Changing a helical minibinder against a phosphohistidine phosphatase

The target is a phosphohistidine phosphatase from a Gammaproteobacteria bacterium, possibly one domain of it: MKLYFLRHAKSSWDDLHIDDFKRPLSERGLKNSEMLNAFLKSKKISFDKVYSSSSVRTEITCSVGLEGIHDFEKVTFLDDLYHASAEHLEDFLQRKLSEESVLVVGHNPGLSDVVSHLTHRDIYLRTCDLISLKSKENDSKLLCDLLWSWSPKKGFIEN
The starting binder, 65 residues long, is: MSPKEIRLIMIAVAIILYKKNKNNPRRQKRLLKFIRRLAESLGSDDLDEFEEELEDFREMVLAYG

Predicted complex (target, then binder):
Amino acid sequence: MKLYFLRHAKSSWDDLHIDDFKRPLSERGLKNSEMLNAFLKSKKISFDKVYSSSSVRTEITCSVGLEGIHDFEKVTFLDDLYHASAEHLEDFLQRKLSEESVLVVGHNPGLSDVVSHLTHRDIYLRTCDLISLKSKENDSKLLCDLLWSWSPKKGFIEN
Amino acid sequence: MSPKEIRLIMIAVAIILYKKNKNNPRRQKRLLKFIRRLAESLGSDDLDEFEEELEDFREMVLAYG
Repeated sequence: MKLYFLRHAKSSWDDLHIDDFKRPLSERGLKNSEMLNAFLKSKKISFDKVYSSSSVRTEITCSVGLEGIHDFEKVTFLDDLYHASAEHLEDFLQRKLSEESVLVVGHNPGLSDVVSHLTHRDIYLRTCDLISLKSKENDSKLLCDLLWSWSPKKGFIEN
Repeated sequence: MSPKEIRLIMIAVAIILYKKNKNNPRRQKRLLKFIRRLAESLGSDDLDEFEEELEDFREMVLAYG
């Protein structure tokens, strides 16, 4: 099974009174989401399932970043992924082991923590970082190998 | 308030979160790394990095608070 983890793109701090759930992307976040889209198209990457936090910033990251890659209407938006813990993310993914290719779009620190746990590495996702993992063909535990990462600043880095 | 002053406030809050999460070593490790990162950037004028720090801080408060 291929697993992908995407931290939402950089969000706006222009309005400090807005509810965190509703905080949108910044102009840089929109630009970085377009760069993500170009990367995914250039590598012809696709996903069988996309699960995302239901916050505005993760929603916009999906809409812009996955345009032409995955139909927006087919993204499963889940309130439970809004600032989900690493423990919750691991339990969630254990129920998806039969799927071939899954993208999870969410937030730190939970995303960095679960990726680090699954790979036995110390991995930190910045905004709009995409991490590609492959599950090991082992027993009941979900453990993964790191395949590659992509970021707006560093680009594509193969392990 | 300057980015340096805001970073000092973020450090103070992160220390409170560190103490609140003493039974969760993974959370404490992440908080210490964040505190170290803020301390190393105290004098920085890098606005892009500052906005990233604000995002991480908000997310840590929501997840660990």
Everything below, structures and outcomes alike, is computed by a structure prediction model rather than measured, and real binding may differ.

The first mutant is R26E/L54M/E55D/L62M. In the starting design, binder R26, on helix 2, rests against target D113. The other three lie on helix 3: L54 packs on target W13, L62 on D20 and H83, and E55 reaches H8, W13 and S11, with salt bridges to R23 and R57. The mutant scores above the starting design and becomes the working design, so all four changes are carried forward. M54 stays on W13, M62 now sits against Y82 and H83, and D55 gives up both salt bridges but hydrogen-bonds to S11, including its backbone. E26 faces D113 with like charge, which looks unfavorable, so the gain probably comes from elsewhere; the four changes cannot be separated.

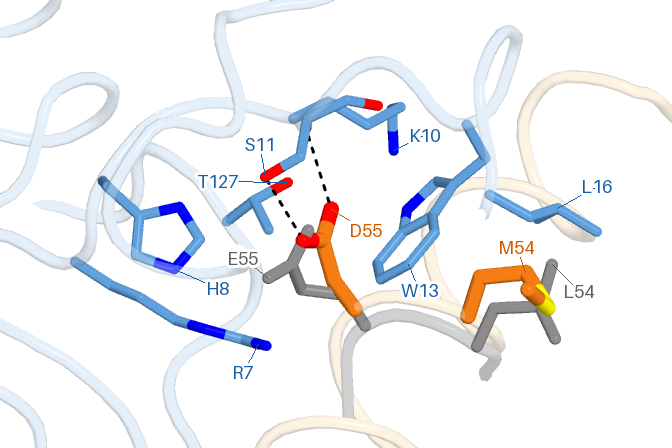
Close-up of E55D and L54M near target S11, W13 and T127, with the old side chains gray, the new ones orange and the target's residues blue. Here and below, any dashes link polar atoms that lie close in one sampled model; the text counts only contacts that most of the models share.

Next comes D48E/E49D/E52Y/Y64F, all on helix 3. Binder D48 forms salt bridges with target K10, R28 and K153, and E49 forms one with R126. E52 bridges R7 and K10 and hydrogen-bonds to T127, while Y64 packs on P109. This mutant scores far below the working design, which stays as it was. E48 keeps only the K153 bridge, D49 loses R126, and Y52 merely packs on R126; F64 still covers P109. A likely reason is the loss of negative charge facing a basic patch, though the changes came together.

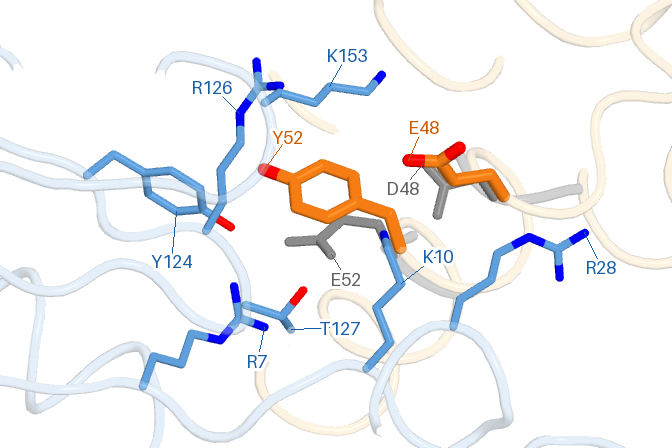
Close-up of E52Y and D48E, with target R7, K10, R28, R126 and K153 among the residues drawn.

The mutant K29R/R37Y/E51S/E52I touches both helices. On helix 2, binder K29 forms a salt bridge with target D122, and R37 sits near R126, like charge beside like. On helix 3, E51 packs on K10 and W13 and hydrogen-bonds to S26, and E52 holds R7, K10 and T127. It too is predicted to weaken binding by a large margin, and is dropped. The model finds no placement it trusts, so new contacts cannot be read. Replacing two acids with uncharged residues beside K10 may contribute.

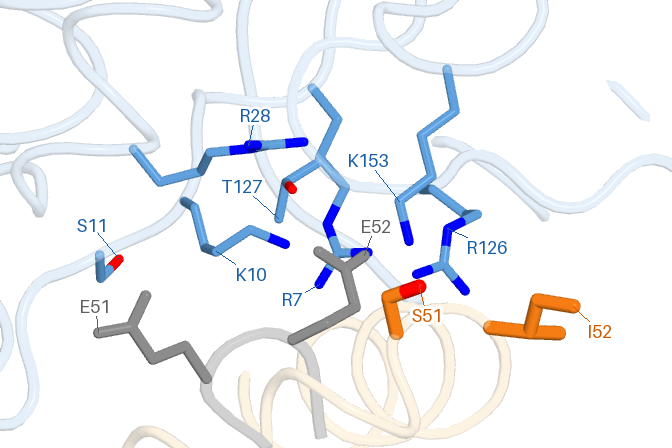
Close-up of E52I and E51S, the mutant laid onto the earlier design's pose, with target R7, K10, S11 and R28 among the residues drawn.

E52Y/M62L is a smaller test. Binder E52 has the same bridges to target R7 and K10 and the same hold on T127, and M62 packs on Y82 and H83. The pair scores below the working design, a plain loss but not a large one, and neither change is kept. Y52 still packs on K10, R126 and T127, but its salt bridges and hydrogen bonds are gone; L62 moves back to D20 and H83. Tyrosine can cover these residues but cannot supply the negative charge that R7 and K10 would favor, which may explain part of the drop.

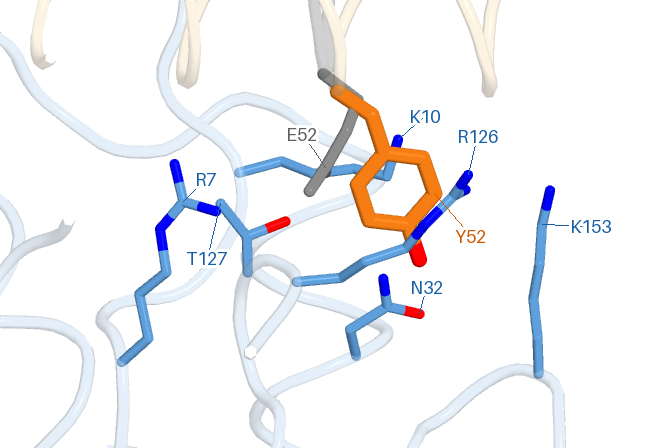
Close-up of E52Y, with target R7, K10, R126 and T127 among the residues drawn.

In E26I/D55N, binder E26 on helix 2 sits near target D113 with like charge, while D55 on helix 3 hydrogen-bonds to S11 and packs on S11, W13 and T127. Removing the clash of charges at position 26 might seem helpful, yet the mutant scores below the working design and is set aside. I26 hardly meets D113. N55 keeps its hydrogen bonds to S11 but packs only on T127. The smaller packing surface at 55 may matter, but the contacts do not settle which change costs more.

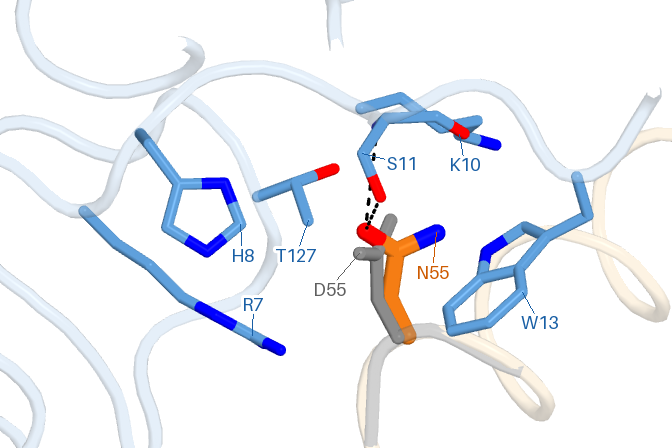
Close-up of D55N, with target H8, S11, W13 and T127 among the residues drawn.

The mutant E52Y/M54I/R58D/E59S makes four changes along helix 3. Binder E52 holds target R7, K10 and T127, and M54 packs on W13. R58 packs on W13 and forms a salt bridge with D20, and E59 bridges R7 and hydrogen-bonds to H8 and the backbone of N108. Binding is predicted to weaken greatly, and the working design stands. No trustworthy pose emerges. One plausible contributor is R58D, which puts a negative charge where the old residue met the negative D20, but the group cannot be untangled.

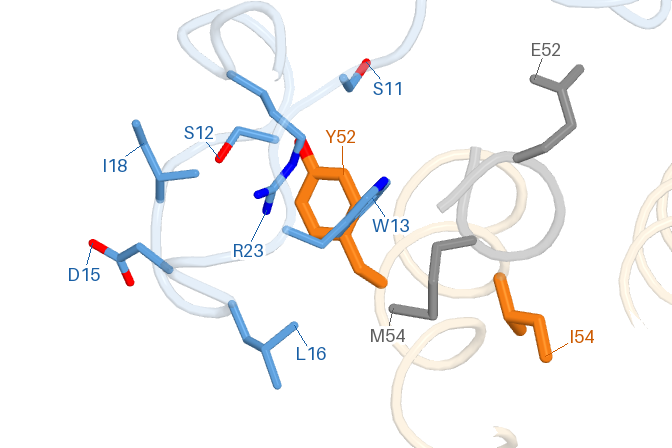
Close-up of E52Y and M54I, the mutant laid onto the earlier design's pose, with target S11, W13, L16 and R23 among the residues drawn.

M60F/Y64W works at the far end of helix 3. Binder M60 has no steady contact with the target, and Y64 packs on target P109. The mutant scores above the working design and replaces it, so F60 and W64 are carried forward. Both aromatic rings now pack on P109, and R30 on helix 2 gains a salt bridge with D122. Larger aromatic surfaces against a proline are a reasonable explanation, though the two changes share the credit.

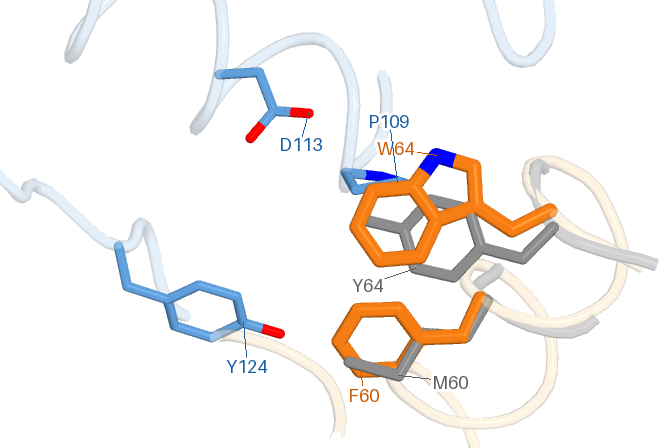
Close-up of Y64W and M60F, with target P109, D113 and Y124 drawn.

D55N/D56E changes two neighbors on helix 3. Binder D55 hydrogen-bonds to target S11 and packs on T127, while D56 forms a salt bridge with R7 and hydrogen-bonds to Y124. The mutant scores far below the working design and is not kept. The model gives no reliable pose. E56 keeps the charge of the old residue, so charge alone does not account for the result; the extra length may fit poorly.

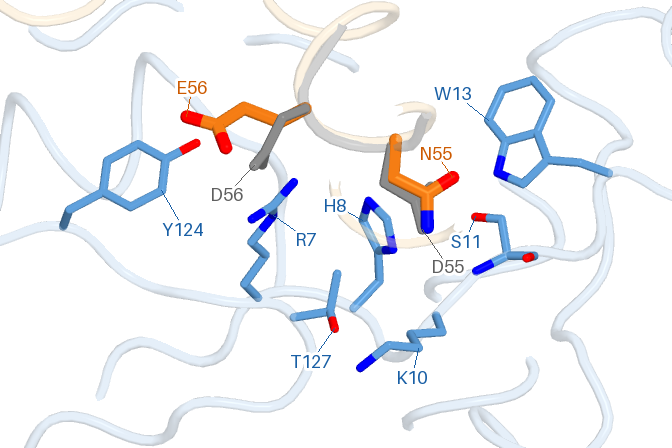
Close-up of D55N and D56E, the mutant laid onto the earlier design's pose, with target R7, S11, Y124 and T127 among the residues drawn.

With E51G/E52V, two adjacent acids go. Binder E51 hydrogen-bonds to target S26 and forms a salt bridge with R28; E52 has its bridges to R7 and K10 and its hold on T127. Predicted binding weakens by a wide margin, leaving the working design in place. Again the placement is uncertain. Neither glycine nor valine has a charge to offer the target's arginines and lysine, a likely part of the cause.

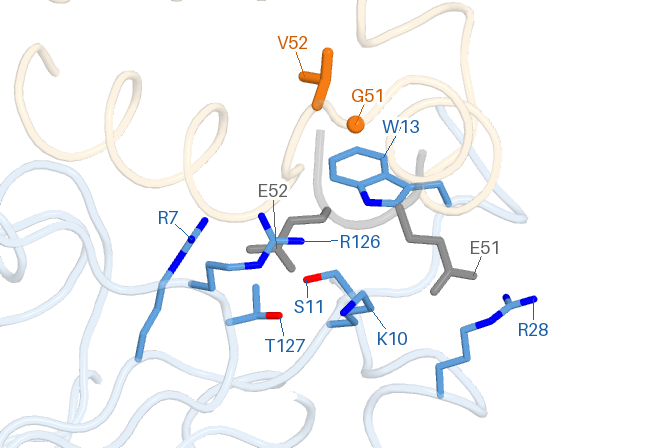
Close-up of E52V and E51G, the mutant laid onto the earlier design's pose, with target R7, K10, R28 and T127 among the residues drawn.

E51D/E59D shortens two acids and keeps their charge. Binder E51 reaches target S26 and R28, and E59 bridges R7, hydrogen-bonds to H8 and the backbone of N108, and packs on H83 and H107. The score is essentially level with the working design, which is retained. D51 now packs on K10 and W13, and D59 keeps the R7 bridge and some packing on N108 while losing its hydrogen bonds. Keeping the negative charge may be what makes the lost contacts affordable.

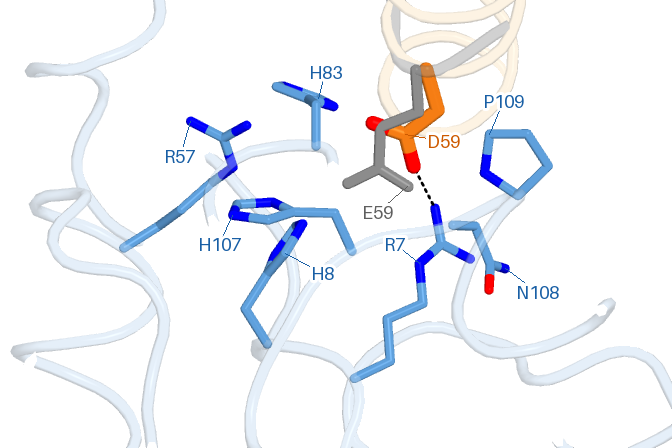
Close-up of E59D, with target R7, H8, H83 and N108 among the residues drawn.

In D55F/A63Y, two helix 3 residues grow into bulky aromatics. Binder D55 hydrogen-bonds to target S11, and the small A63 packs on P109. The mutant scores far below the working design and is discarded. No dependable pose is available. F55 cannot replace the side chain's hydrogen bonds to S11, and either ring may be too large for its place; the pair does not say which matters more.

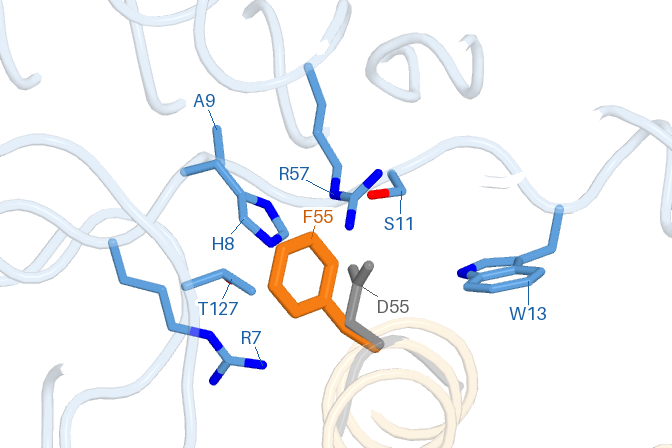
Close-up of D55F, the mutant laid onto the earlier design's pose, with target H8, S11, W13 and T127 among the residues drawn.

K33R/R37Y returns to helix 2. Binder K33 forms a salt bridge with target D122, and R37 lies near R126 with like charge. This pair is predicted to weaken binding strongly, and the working design is unchanged. Yet the new side chains look busy: R33 bridges both D113 and D122, and Y37 packs on Y124 and R126 and hydrogen-bonds to R126. The whole binder shifts, however, and K29 loses D122 while R30 loses S112 and S116. The local contacts do not explain the size of the drop; the shift may.

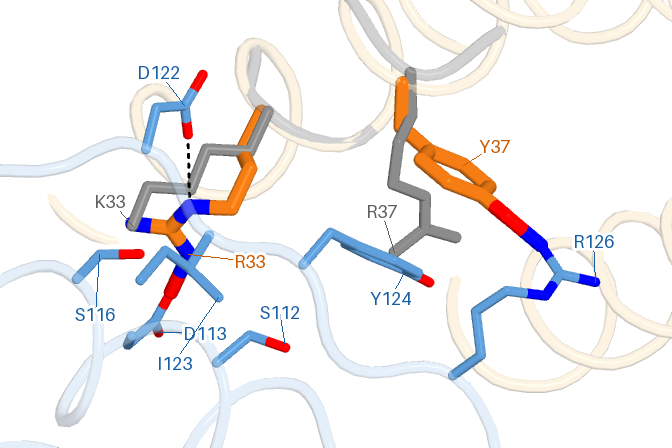
Close-up of K33R and R37Y, the old binder laid onto the new pose, with target D113, D122, Y124 and R126 among the residues drawn.

R37Y/F60Q pairs helix 2 with helix 3. Binder R37 is again the residue close to target R126, and F60 packs on P109. The result falls far below the working design, and both changes are dropped. The pose is not reliable. Polar glutamine is a poorer match than phenylalanine for P109, which may contribute, but the effect of Y37 cannot be separated from it.

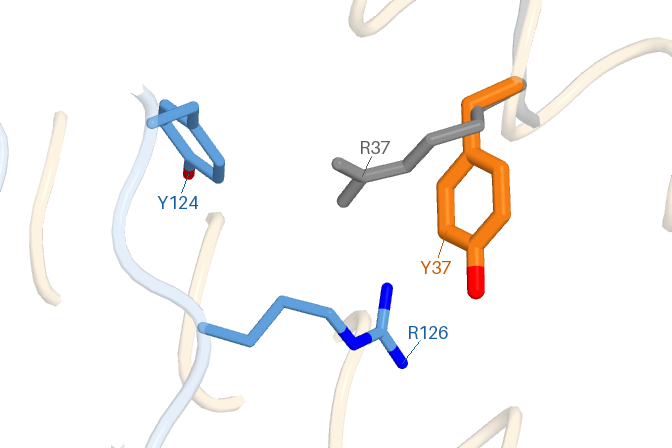
Close-up of R37Y, the mutant laid onto the earlier design's pose, with target Y124 and R126 drawn.

D56N/E59Q swaps two helix 3 acids for their neutral amides. Binder D56 and E59 both form salt bridges with target R7; D56 also hydrogen-bonds to Y124, and E59 to H8 and the backbone of N108. Binding is predicted to be much weaker, so the working design remains. The model is unsure of the pose. The amides are close in size to the acids, so the lost charge opposite R7 is a likely reason.

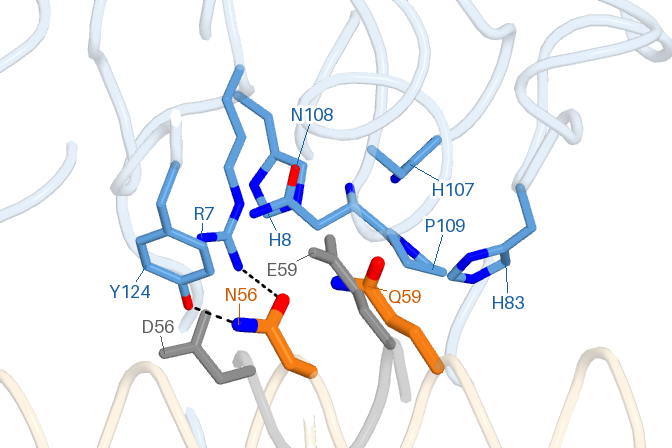
Close-up of E59Q and D56N, with target R7, H8, N108 and Y124 among the residues drawn.

R58Q/E59D also sits on helix 3. Binder R58 packs on target W13 and D20 and bridges D20, though R23 lies close with like charge; E59 has its contacts with R7, H8 and N108. The mutant scores about the same as the working design, so nothing is carried forward. Q58 keeps the packing and hydrogen-bonds to D20, and D59 keeps the bridge to R7. Relief from R23 may offset the lost bridge to D20.

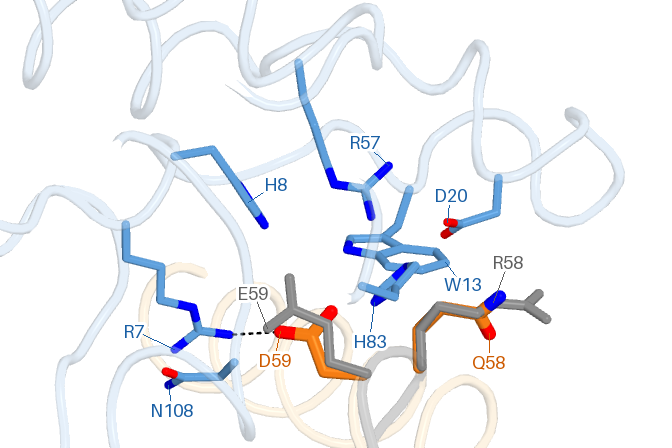
Close-up of E59D and R58Q, with target R7, W13, D20 and N108 among the residues drawn.

The mutant D48A/E51D/D55V/E59Q makes four changes on helix 3. Binder D48 bridges target K10 and K153, E51 reaches S26 and R28, D55 hydrogen-bonds to S11, and E59 bridges R7. It scores far below the working design and is rejected. No firm pose results. Three of the four changes remove a negative charge from a face that meets basic residues, a probable cause, but no single one can be blamed.

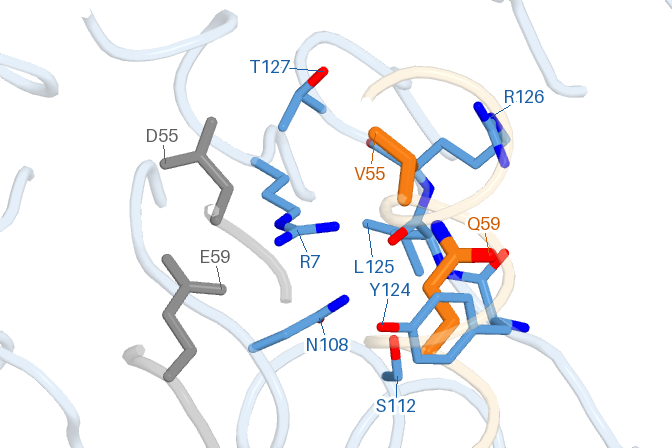
Close-up of E59Q and D55V, the mutant laid onto the earlier design's pose, with target R7, N108, Y124 and T127 among the residues drawn.

E49D/D56E trades lengths between two helix 3 acids. Binder E49 forms a salt bridge with target R126, and D56 bridges R7 and hydrogen-bonds to Y124. The mutant is predicted to bind far more weakly, and the working design holds. D49 has only marginal contact with R126 and K153, and E56 keeps Y124 but loses R7. Charge is conserved at both positions, so side-chain length probably matters here.

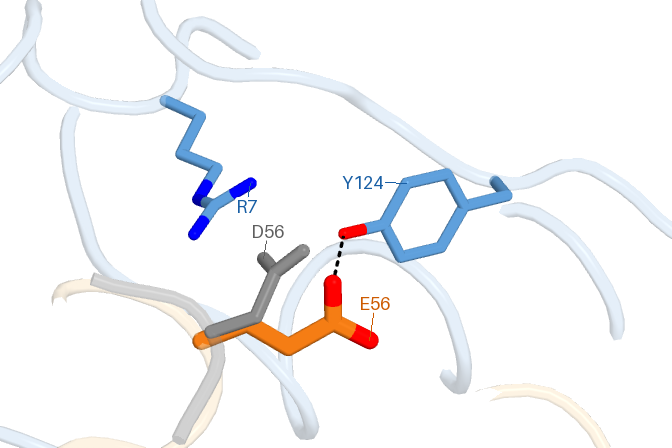
Close-up of D56E, with target R7 and Y124 drawn.

The overall best is therefore the design from M60F/Y64W, which also carries R26E, L54M, E55D and L62M. It scores far above the starting design, and its predicted interface is confident: MSPKEIRLIMIAVAIILYKKNKNNPERQKRLLKFIRRLAESLGSDDLDEFEEEMDDFREFVMAWG

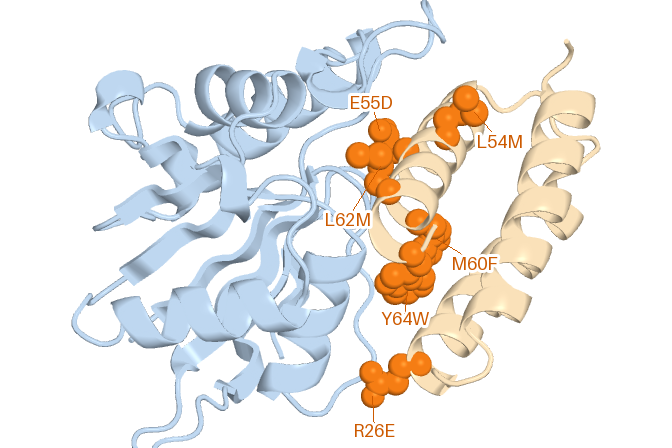
The whole final complex, with the target pale blue, the binder pale orange and the side chains that differ from the start shown as orange spheres.

What does this target want from a binder? Above all, the predictions favor an acidic face on helix 3 to meet its basic residues. E52 is the clearest case: every mutant that replaces it, with tyrosine, isoleucine or valine, scores lower, though always alongside other changes. D56 appears to need both its charge and its length, since neither asparagine nor glutamate is tolerated in the combinations tried. E59 can shorten to aspartate at little cost, but glutamine and serine appear only in mutants that fall far. E51 also accepts aspartate in one pair. D48 and E49 are best left alone, on less certain evidence. At 55, aspartate facing S11 is favored over asparagine, phenylalanine or valine, again only in combinations.

Around these charges, the target offers greasier footholds. Methionine at 54 suits W13, and aromatic residues at 60 and 64 suit P109, while A63 is best kept small. R58 can become glutamine, but aspartate opposite D20 is a risk. On helix 2, K29, R30 and K33 supply positive charge to D113 and D122. R37 is a puzzle: it sits near R126 with like charge, yet all three mutants with tyrosine there score far lower, and the contacts do not say why. The predictions favor keeping it, and avoiding uncharged replacements where the binder's acids meet the target's arginines and lysines.